Engineer: How does a binder cover an exposed patch of methionine, proline and aliphatic side chains while satisfying the charges and backbone groups around it? That is the problem at this site on a bacterial antibiotic biosynthesis monooxygenase.

The target is: MTGKLNAQTGKRGELVEILLRASRVVAQLHGCRAYIVNEDAVDETCVWIFEIWDDKESHDASLKDERVKSLIAEAMPLISGAPGGAELRVVGGHGIN

The starting minibinder is: SKEEYLRRLERRGRRLLREFFREVRRARSFGEARRILEAYMRRFLRLFAENYEVIKRNPRFTSFYVDLFLFLYFPSSGELERVLRELAAQ

Predicted complex (target, then binder):
Amino acid sequence: MTGKLNAQTGKRGELVEILLRASRVVAQLHGCRAYIVNEDAVDETCVWIFEIWDDKESHDASLKDERVKSLIAEAMPLISGAPGGAELRVVGGHGIN
Amino acid sequence: SKEEYLRRLERRGRRLLREFFREVRRARSFGEARRILEAYMRRFLRLFAENYEVIKRNPRFTSFYVDLFLFLYFPSSGELERVLRELAAQ
């Protein structure tokens, strides 16, 4: 799975900090293999999140976790526009063990 | 009262959601549906941000607005996902 978020002008750093806290919470949840937060090199408001989960059910369960929901609530005032994403199937690669 | 204020906020959010679905179902293209989503997402985010301090102190209402955000954010959230997929297939 990949996600894209745009922060309000000047707020990307704060959004990233919250997402990094989210990464530590989801690392404790069943089925999370990777949660990588990336700043877009060109668009100063854009953040990309690359996630790998064992299955869709594990990812869906993470969104019901109260700690995860609390972090989403902290991020929401910082987000501009509609977030985007894609559900992807991992085919292979280096570093995905 | 504070509880009545929060209930009014919930009704405002639900009304915006109903308006969003009414408009997105009438969209003729994926591009139009995306523009509608972006417009309503900005409205939801502003409503939440303006009232965040009050909503934050009331976990039930915090969860409600997070669920609204996730419903619009993830295509796998039911009716929105179905509509967007149907339009993308055209």

Analyst: All structures and outcomes here are computed, with no binder made or assayed. The binder's second helix lays M41, L45 and F48 along the target between A73 and P83. Its third helix sets V66, F69 and L70 around target I72, while D67 forms a salt bridge with target K69. Each variant is compared with the reference, the best design so far.

Engineer: What does L70I do in the third helix?

Analyst: Predicted binding is essentially unchanged, so the reference stays. Both isomers touch target L63 and I72, suggesting that this hydrophobic spot tolerates either branching pattern.

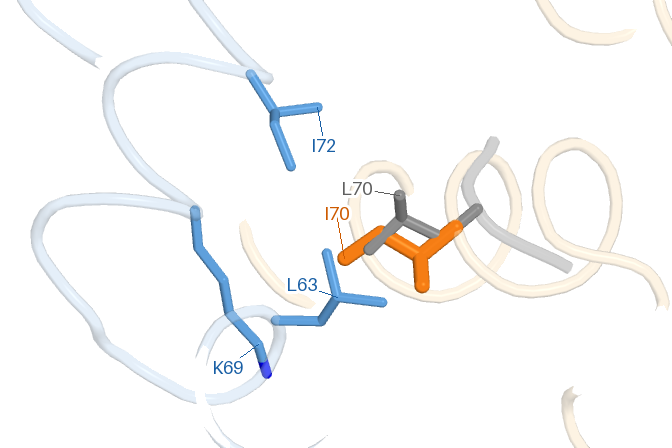
L70I, with the old side chain gray, the new one orange, and target L63, K69 and I72 blue. These views use one predicted model apiece and draw its polar contacts as dashes; the text follows the consensus of the predictions, so the two can differ.

Engineer: And L45M with D67V?

Analyst: That variant ranks lower. L45 lies against target M76 and I79, and D67 pairs with target K69, but the variant cannot be placed reliably. Losing the charge pair or introducing a more flexible side chain could be responsible.

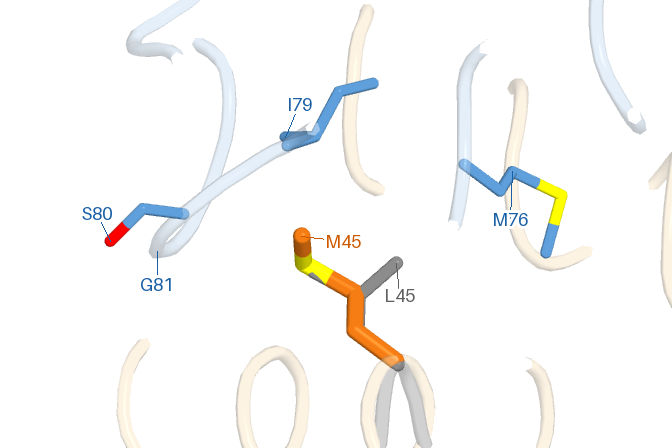
L45M overlaid on the reference pose, near target M76, I79, S80 and G81.

Engineer: What about F30M, F48Y and S77T?

Analyst: The variant ranks higher and becomes the reference. Y48 keeps the ring against target M76 and P77 and adds a hydrogen bond to the backbone of target A73. Position 30 has no lasting contact either way, and T77 in the loop only grazes target K56. The new bond is a plausible cause, though this variant does not isolate it.

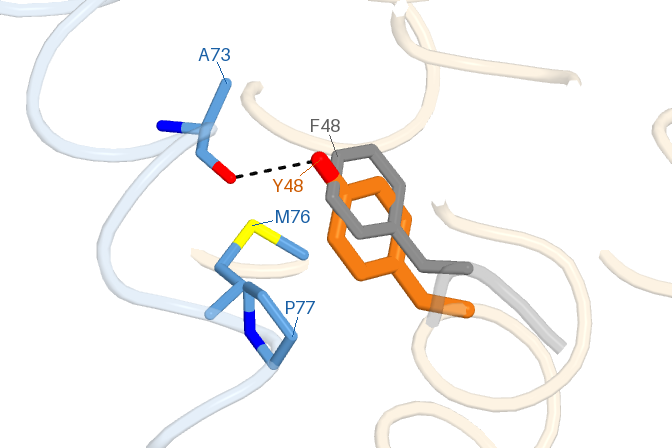
F48Y beside target A73, M76 and P77.

Engineer: Suppose Y48S, D67W and F74T come together.

Analyst: Predicted binding is greatly reduced, with no dependable pose. The substitutions remove the ring on target M76 and P77, the charge facing target K69, and the loop's ring on target M1, H59 and L63. Any of these losses could matter.

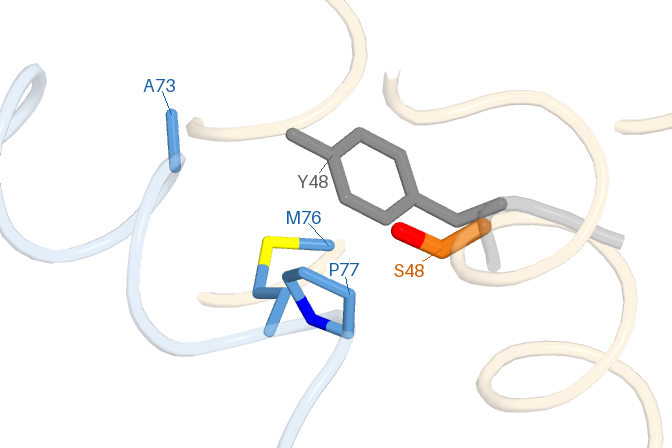
Y48S overlaid on the reference pose, with target A73, M76 and P77.

Engineer: How do L45H, V66E and T77L fare?

Analyst: This variant is far less likely to bind, by the model, and its placement is uncertain. In the reference, L45 touches target I79, V66 meets target K69, I72 and A73, and T77 skims target K56. Burying polar groups at 45 and 66 probably costs favorable interactions with water.

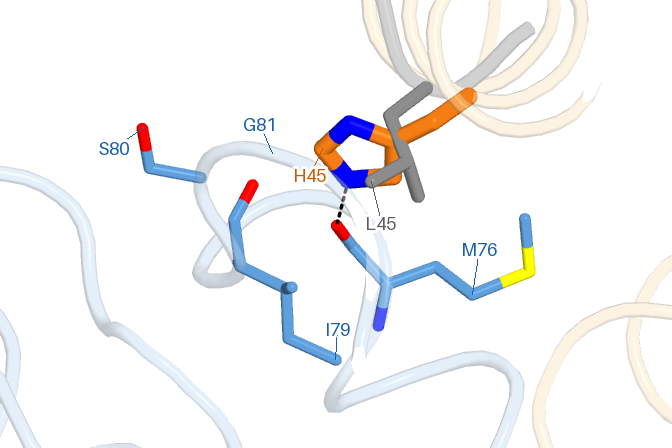
L45H with target M76, I79, S80 and G81.

Engineer: What of M41F and E53G, both in the second helix?

Analyst: The pair is inferior by the score, and no clear binding arrangement emerges. M41 rests on target P83, where a rigid ring may fit poorly. E53 has no persistent contact, but glycine could loosen the helix.

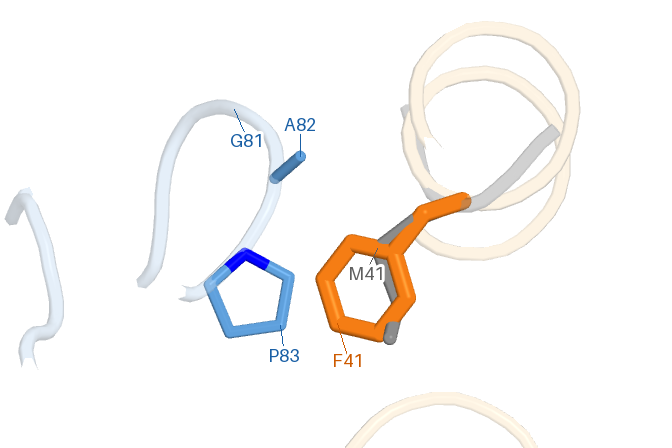
M41F near target G81, A82 and P83.

Engineer: And Y65F with F74K?

Analyst: Predicted binding is improved, and both are carried forward. Either ring at 65 only brushes target M76. Position 74 trades packing on target M1, H59 and L63 for a salt bridge with target D60, despite the like charge of target K56 nearby. Lysine may suit this polar edge, although Y65F could also contribute.

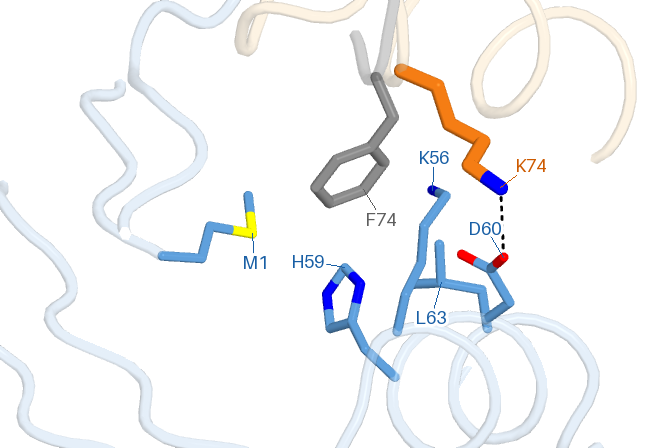
F74K among target M1, K56, H59, D60 and L63.

Engineer: What happens with G13A in the first helix?

Analyst: It is superior by the score and joins the reference. Neither residue holds a target contact, so alanine may act by stabilizing the helix. Meanwhile K74 settles against target H59 and loses its bridge to target D60.

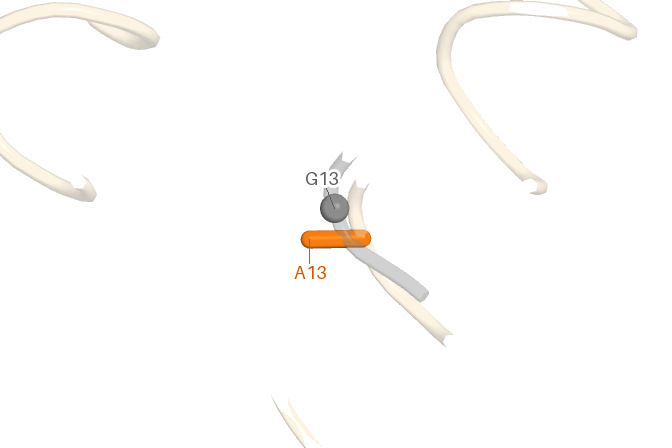
G13A, with no target residue close enough to draw.

Engineer: What does Y48F do alone?

Analyst: It ranks lower, so tyrosine stays. Phenylalanine still touches target A73, M76 and P77, but cannot form the hydrogen bond to the A73 backbone. Only the hydroxyl is removed, which supports a real role for it in the predictions: tyrosine covers a nonpolar surface and satisfies a backbone group at once.

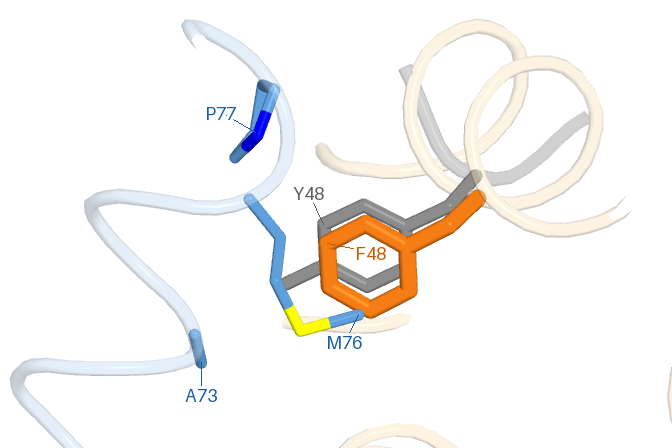
Y48F beside target A73, M76 and P77.

Engineer: How about R60E in the third helix?

Analyst: It ranks about level and is not kept. Neither residue engages the target steadily. K74 regains its bridge to target D60, so that bridge alone seems to count for little.

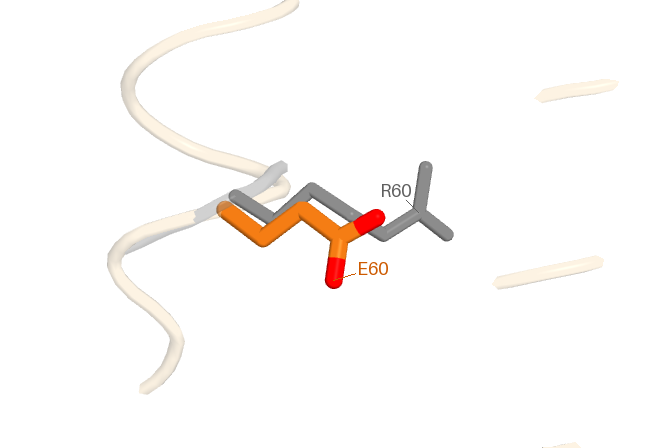
R60E, with no target residue within drawing range.

Engineer: And L70M with K74T?

Analyst: Predicted binding is reduced. M70 retains the contacts with target L63 and I72. K74 hydrogen-bonds to target H59 and lies against both it and target L63, whereas threonine scarcely reaches target M1 and L63. The shorter side chain is the likelier cause, though the two substitutions are not separated.

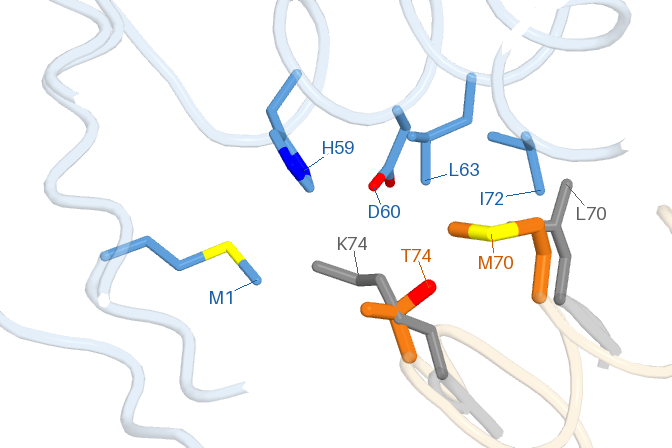
K74T and L70M with target M1, H59, D60, L63 and I72.

Engineer: What comes of Y48N and F69I?

Analyst: The variant ranks far lower and has no trustworthy pose. In the reference both rings meet target M76, with Y48 also on target P77 and F69 on target I72 and P83. Smaller replacements probably leave this central patch poorly covered.

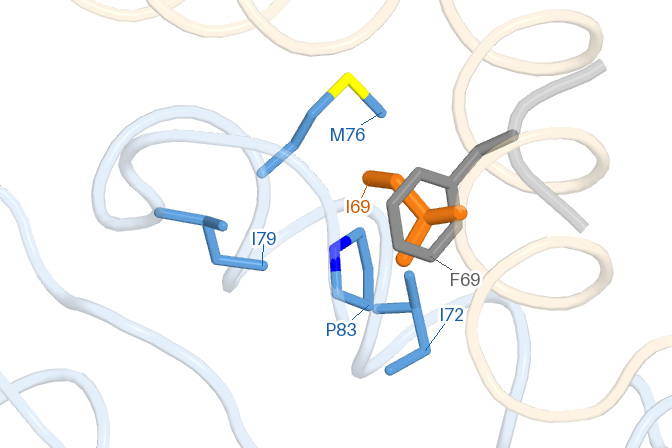
F69I near target I72, M76, I79 and P83.

Engineer: What about V54I with L70I?

Analyst: This variant is more likely to bind, by the model, and becomes the reference. Position 70 still touches target L63 and I72, position 54 remains without a steady contact, and K74 recovers its bridge to target D60. Since L70I alone is neutral in the starting design, V54I or the combination may help, but the contacts do not show how.

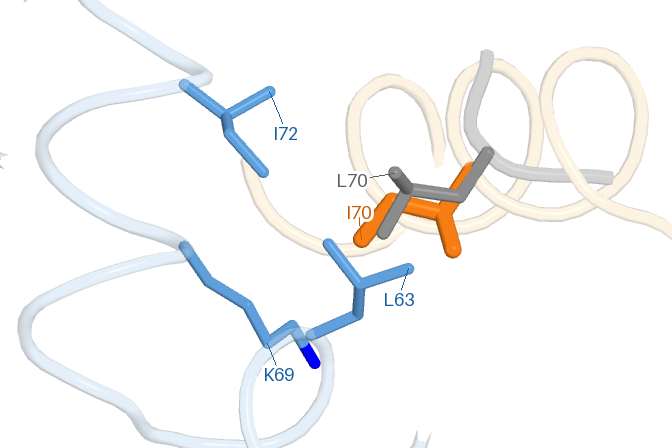
L70I beside target L63, K69 and I72.

Engineer: How does M41F do alongside R60E?

Analyst: It is inferior by the score. The ring touches target A82 and P83, where methionine touches just A82, and position 60 stays out of the interface. R60E alone is neutral on an earlier reference, which points to phenylalanine as the cause.

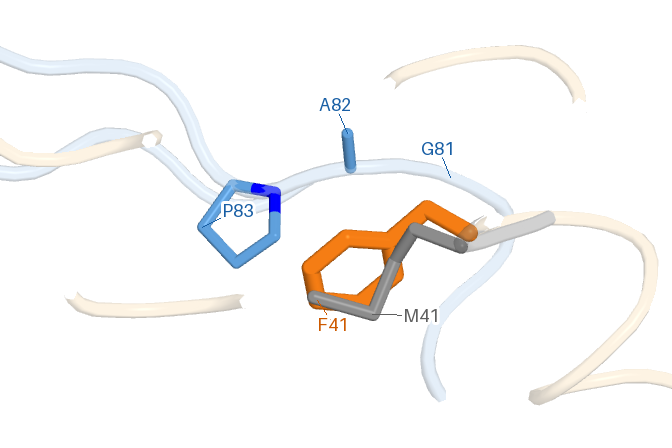
M41F with target G81, A82 and P83.

Engineer: And R12E, A39R and M41F together?

Analyst: Predicted binding is reduced. Positions 12 and 39 have no stable target contact before or after. F41 reaches beyond target A82 to M76 and P83, while binder F69 loses target I72 and P83. The new ring may crowd its neighbor.

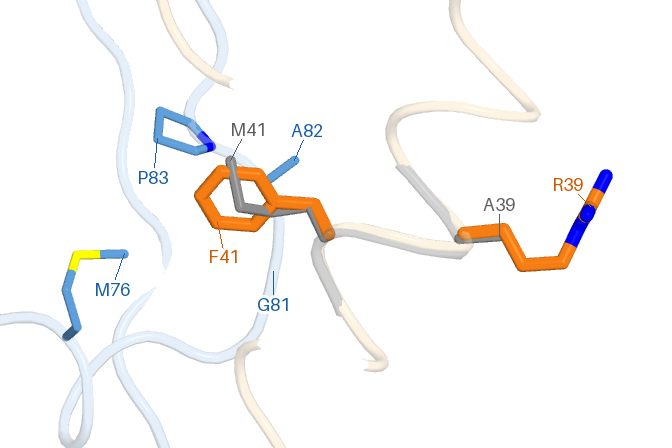
M41F and A39R, with target M76, G81, A82 and P83.

Engineer: What if R26H accompanies M41F?

Analyst: That variant ranks lower. Neither residue at 26 engages the target, F41 adds target P83, and K74 loses a salt bridge with target E87. M41F never appears alone, but its repeated showing suggests that flexible methionine fits here better.

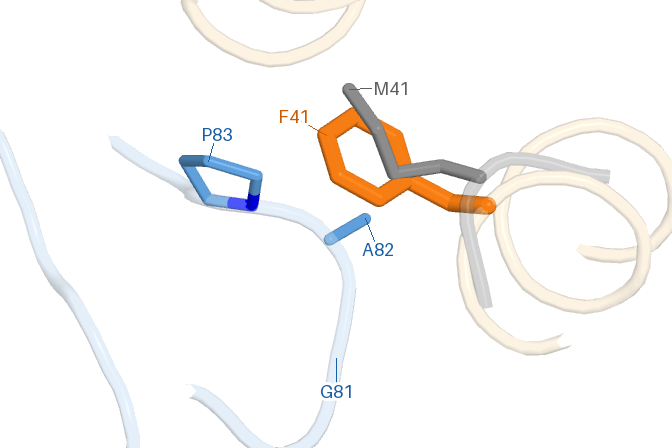
M41F next to target G81, A82 and P83.

Engineer: What does K2D do?

Analyst: Predicted binding is about the same, and the reference stands. Neither residue at the start of the first helix keeps contact with the target, which may explain why reversing the charge matters little.

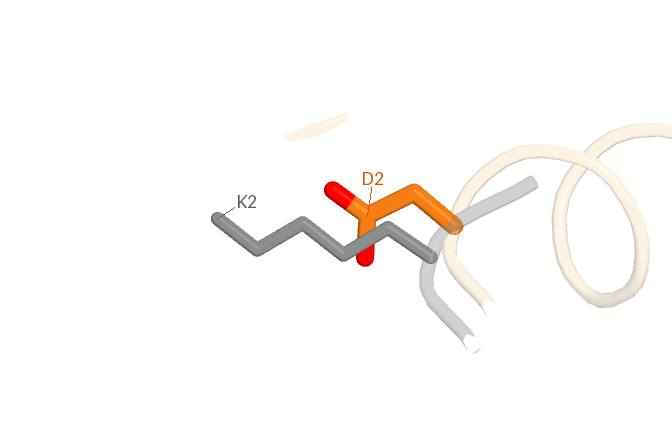
K2D, with no target residue near enough to show.

Engineer: And R7E?

Analyst: It ranks roughly even and is not adopted. This first-helix position likewise lacks a steady target partner with either charge.

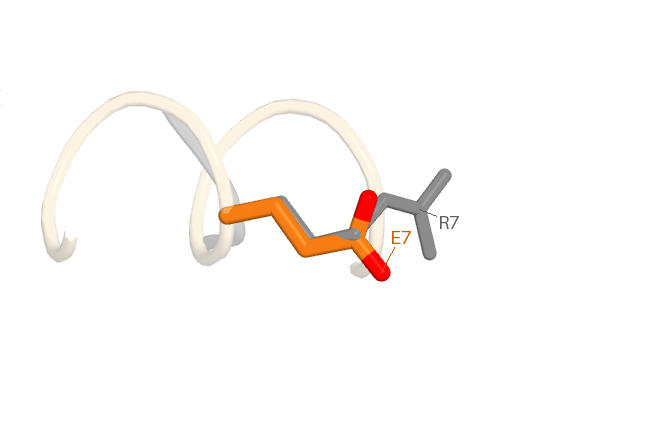
R7E, with no target residue close enough to appear.

Engineer: Which design is best overall?

Analyst: The one carrying G13A, F30M, F48Y, V54I, Y65F, L70I, F74K and S77T. It ranks far higher than the start, and its interface is predicted with confidence.

Its sequence is: SKEEYLRRLERRARRLLREFFREVRRARSMGEARRILEAYMRRFLRLYAENYEIIKRNPRFTSFFVDLFIFLYKPSTGELERVLRELAAQ

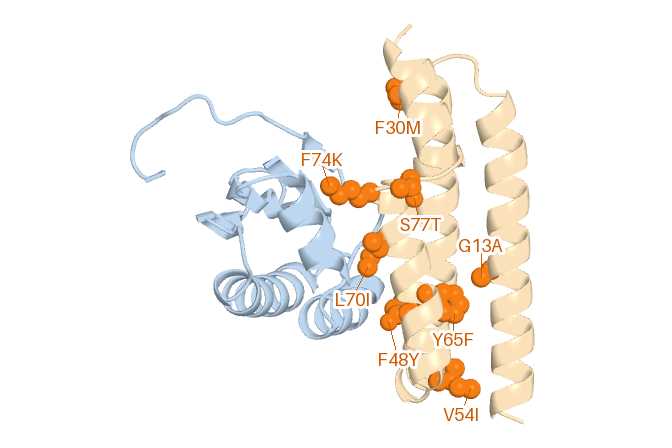
The final complex, with the target pale blue, the binder pale orange, and side chains that differ from the start as orange spheres.

Engineer: So what does this target want from a binder?

Analyst: The predictions favor hydrophobic cover over target I72, M76, P77, I79 and P83, supplied by binder L45, V66, F69 and Y48, with leucine or isoleucine at 70. The clearest preference is tyrosine at 48, whose hydroxyl reaches the target backbone. With less certainty, they favor methionine at 41, aspartate at 67 opposite target K69, and a long lysine at 74 near target H59, D60 and E87. Away from the interface, alanine is preferred to glycine at 13, and charge reversals at 2, 7 and 60 are tolerated.

Judging from combined substitutions, avoid small residues at 48 and 69, polar ones at 45 and 66, hydrophobic ones at 67, threonine at 74, and phenylalanine at 41, even though it touches more of the target.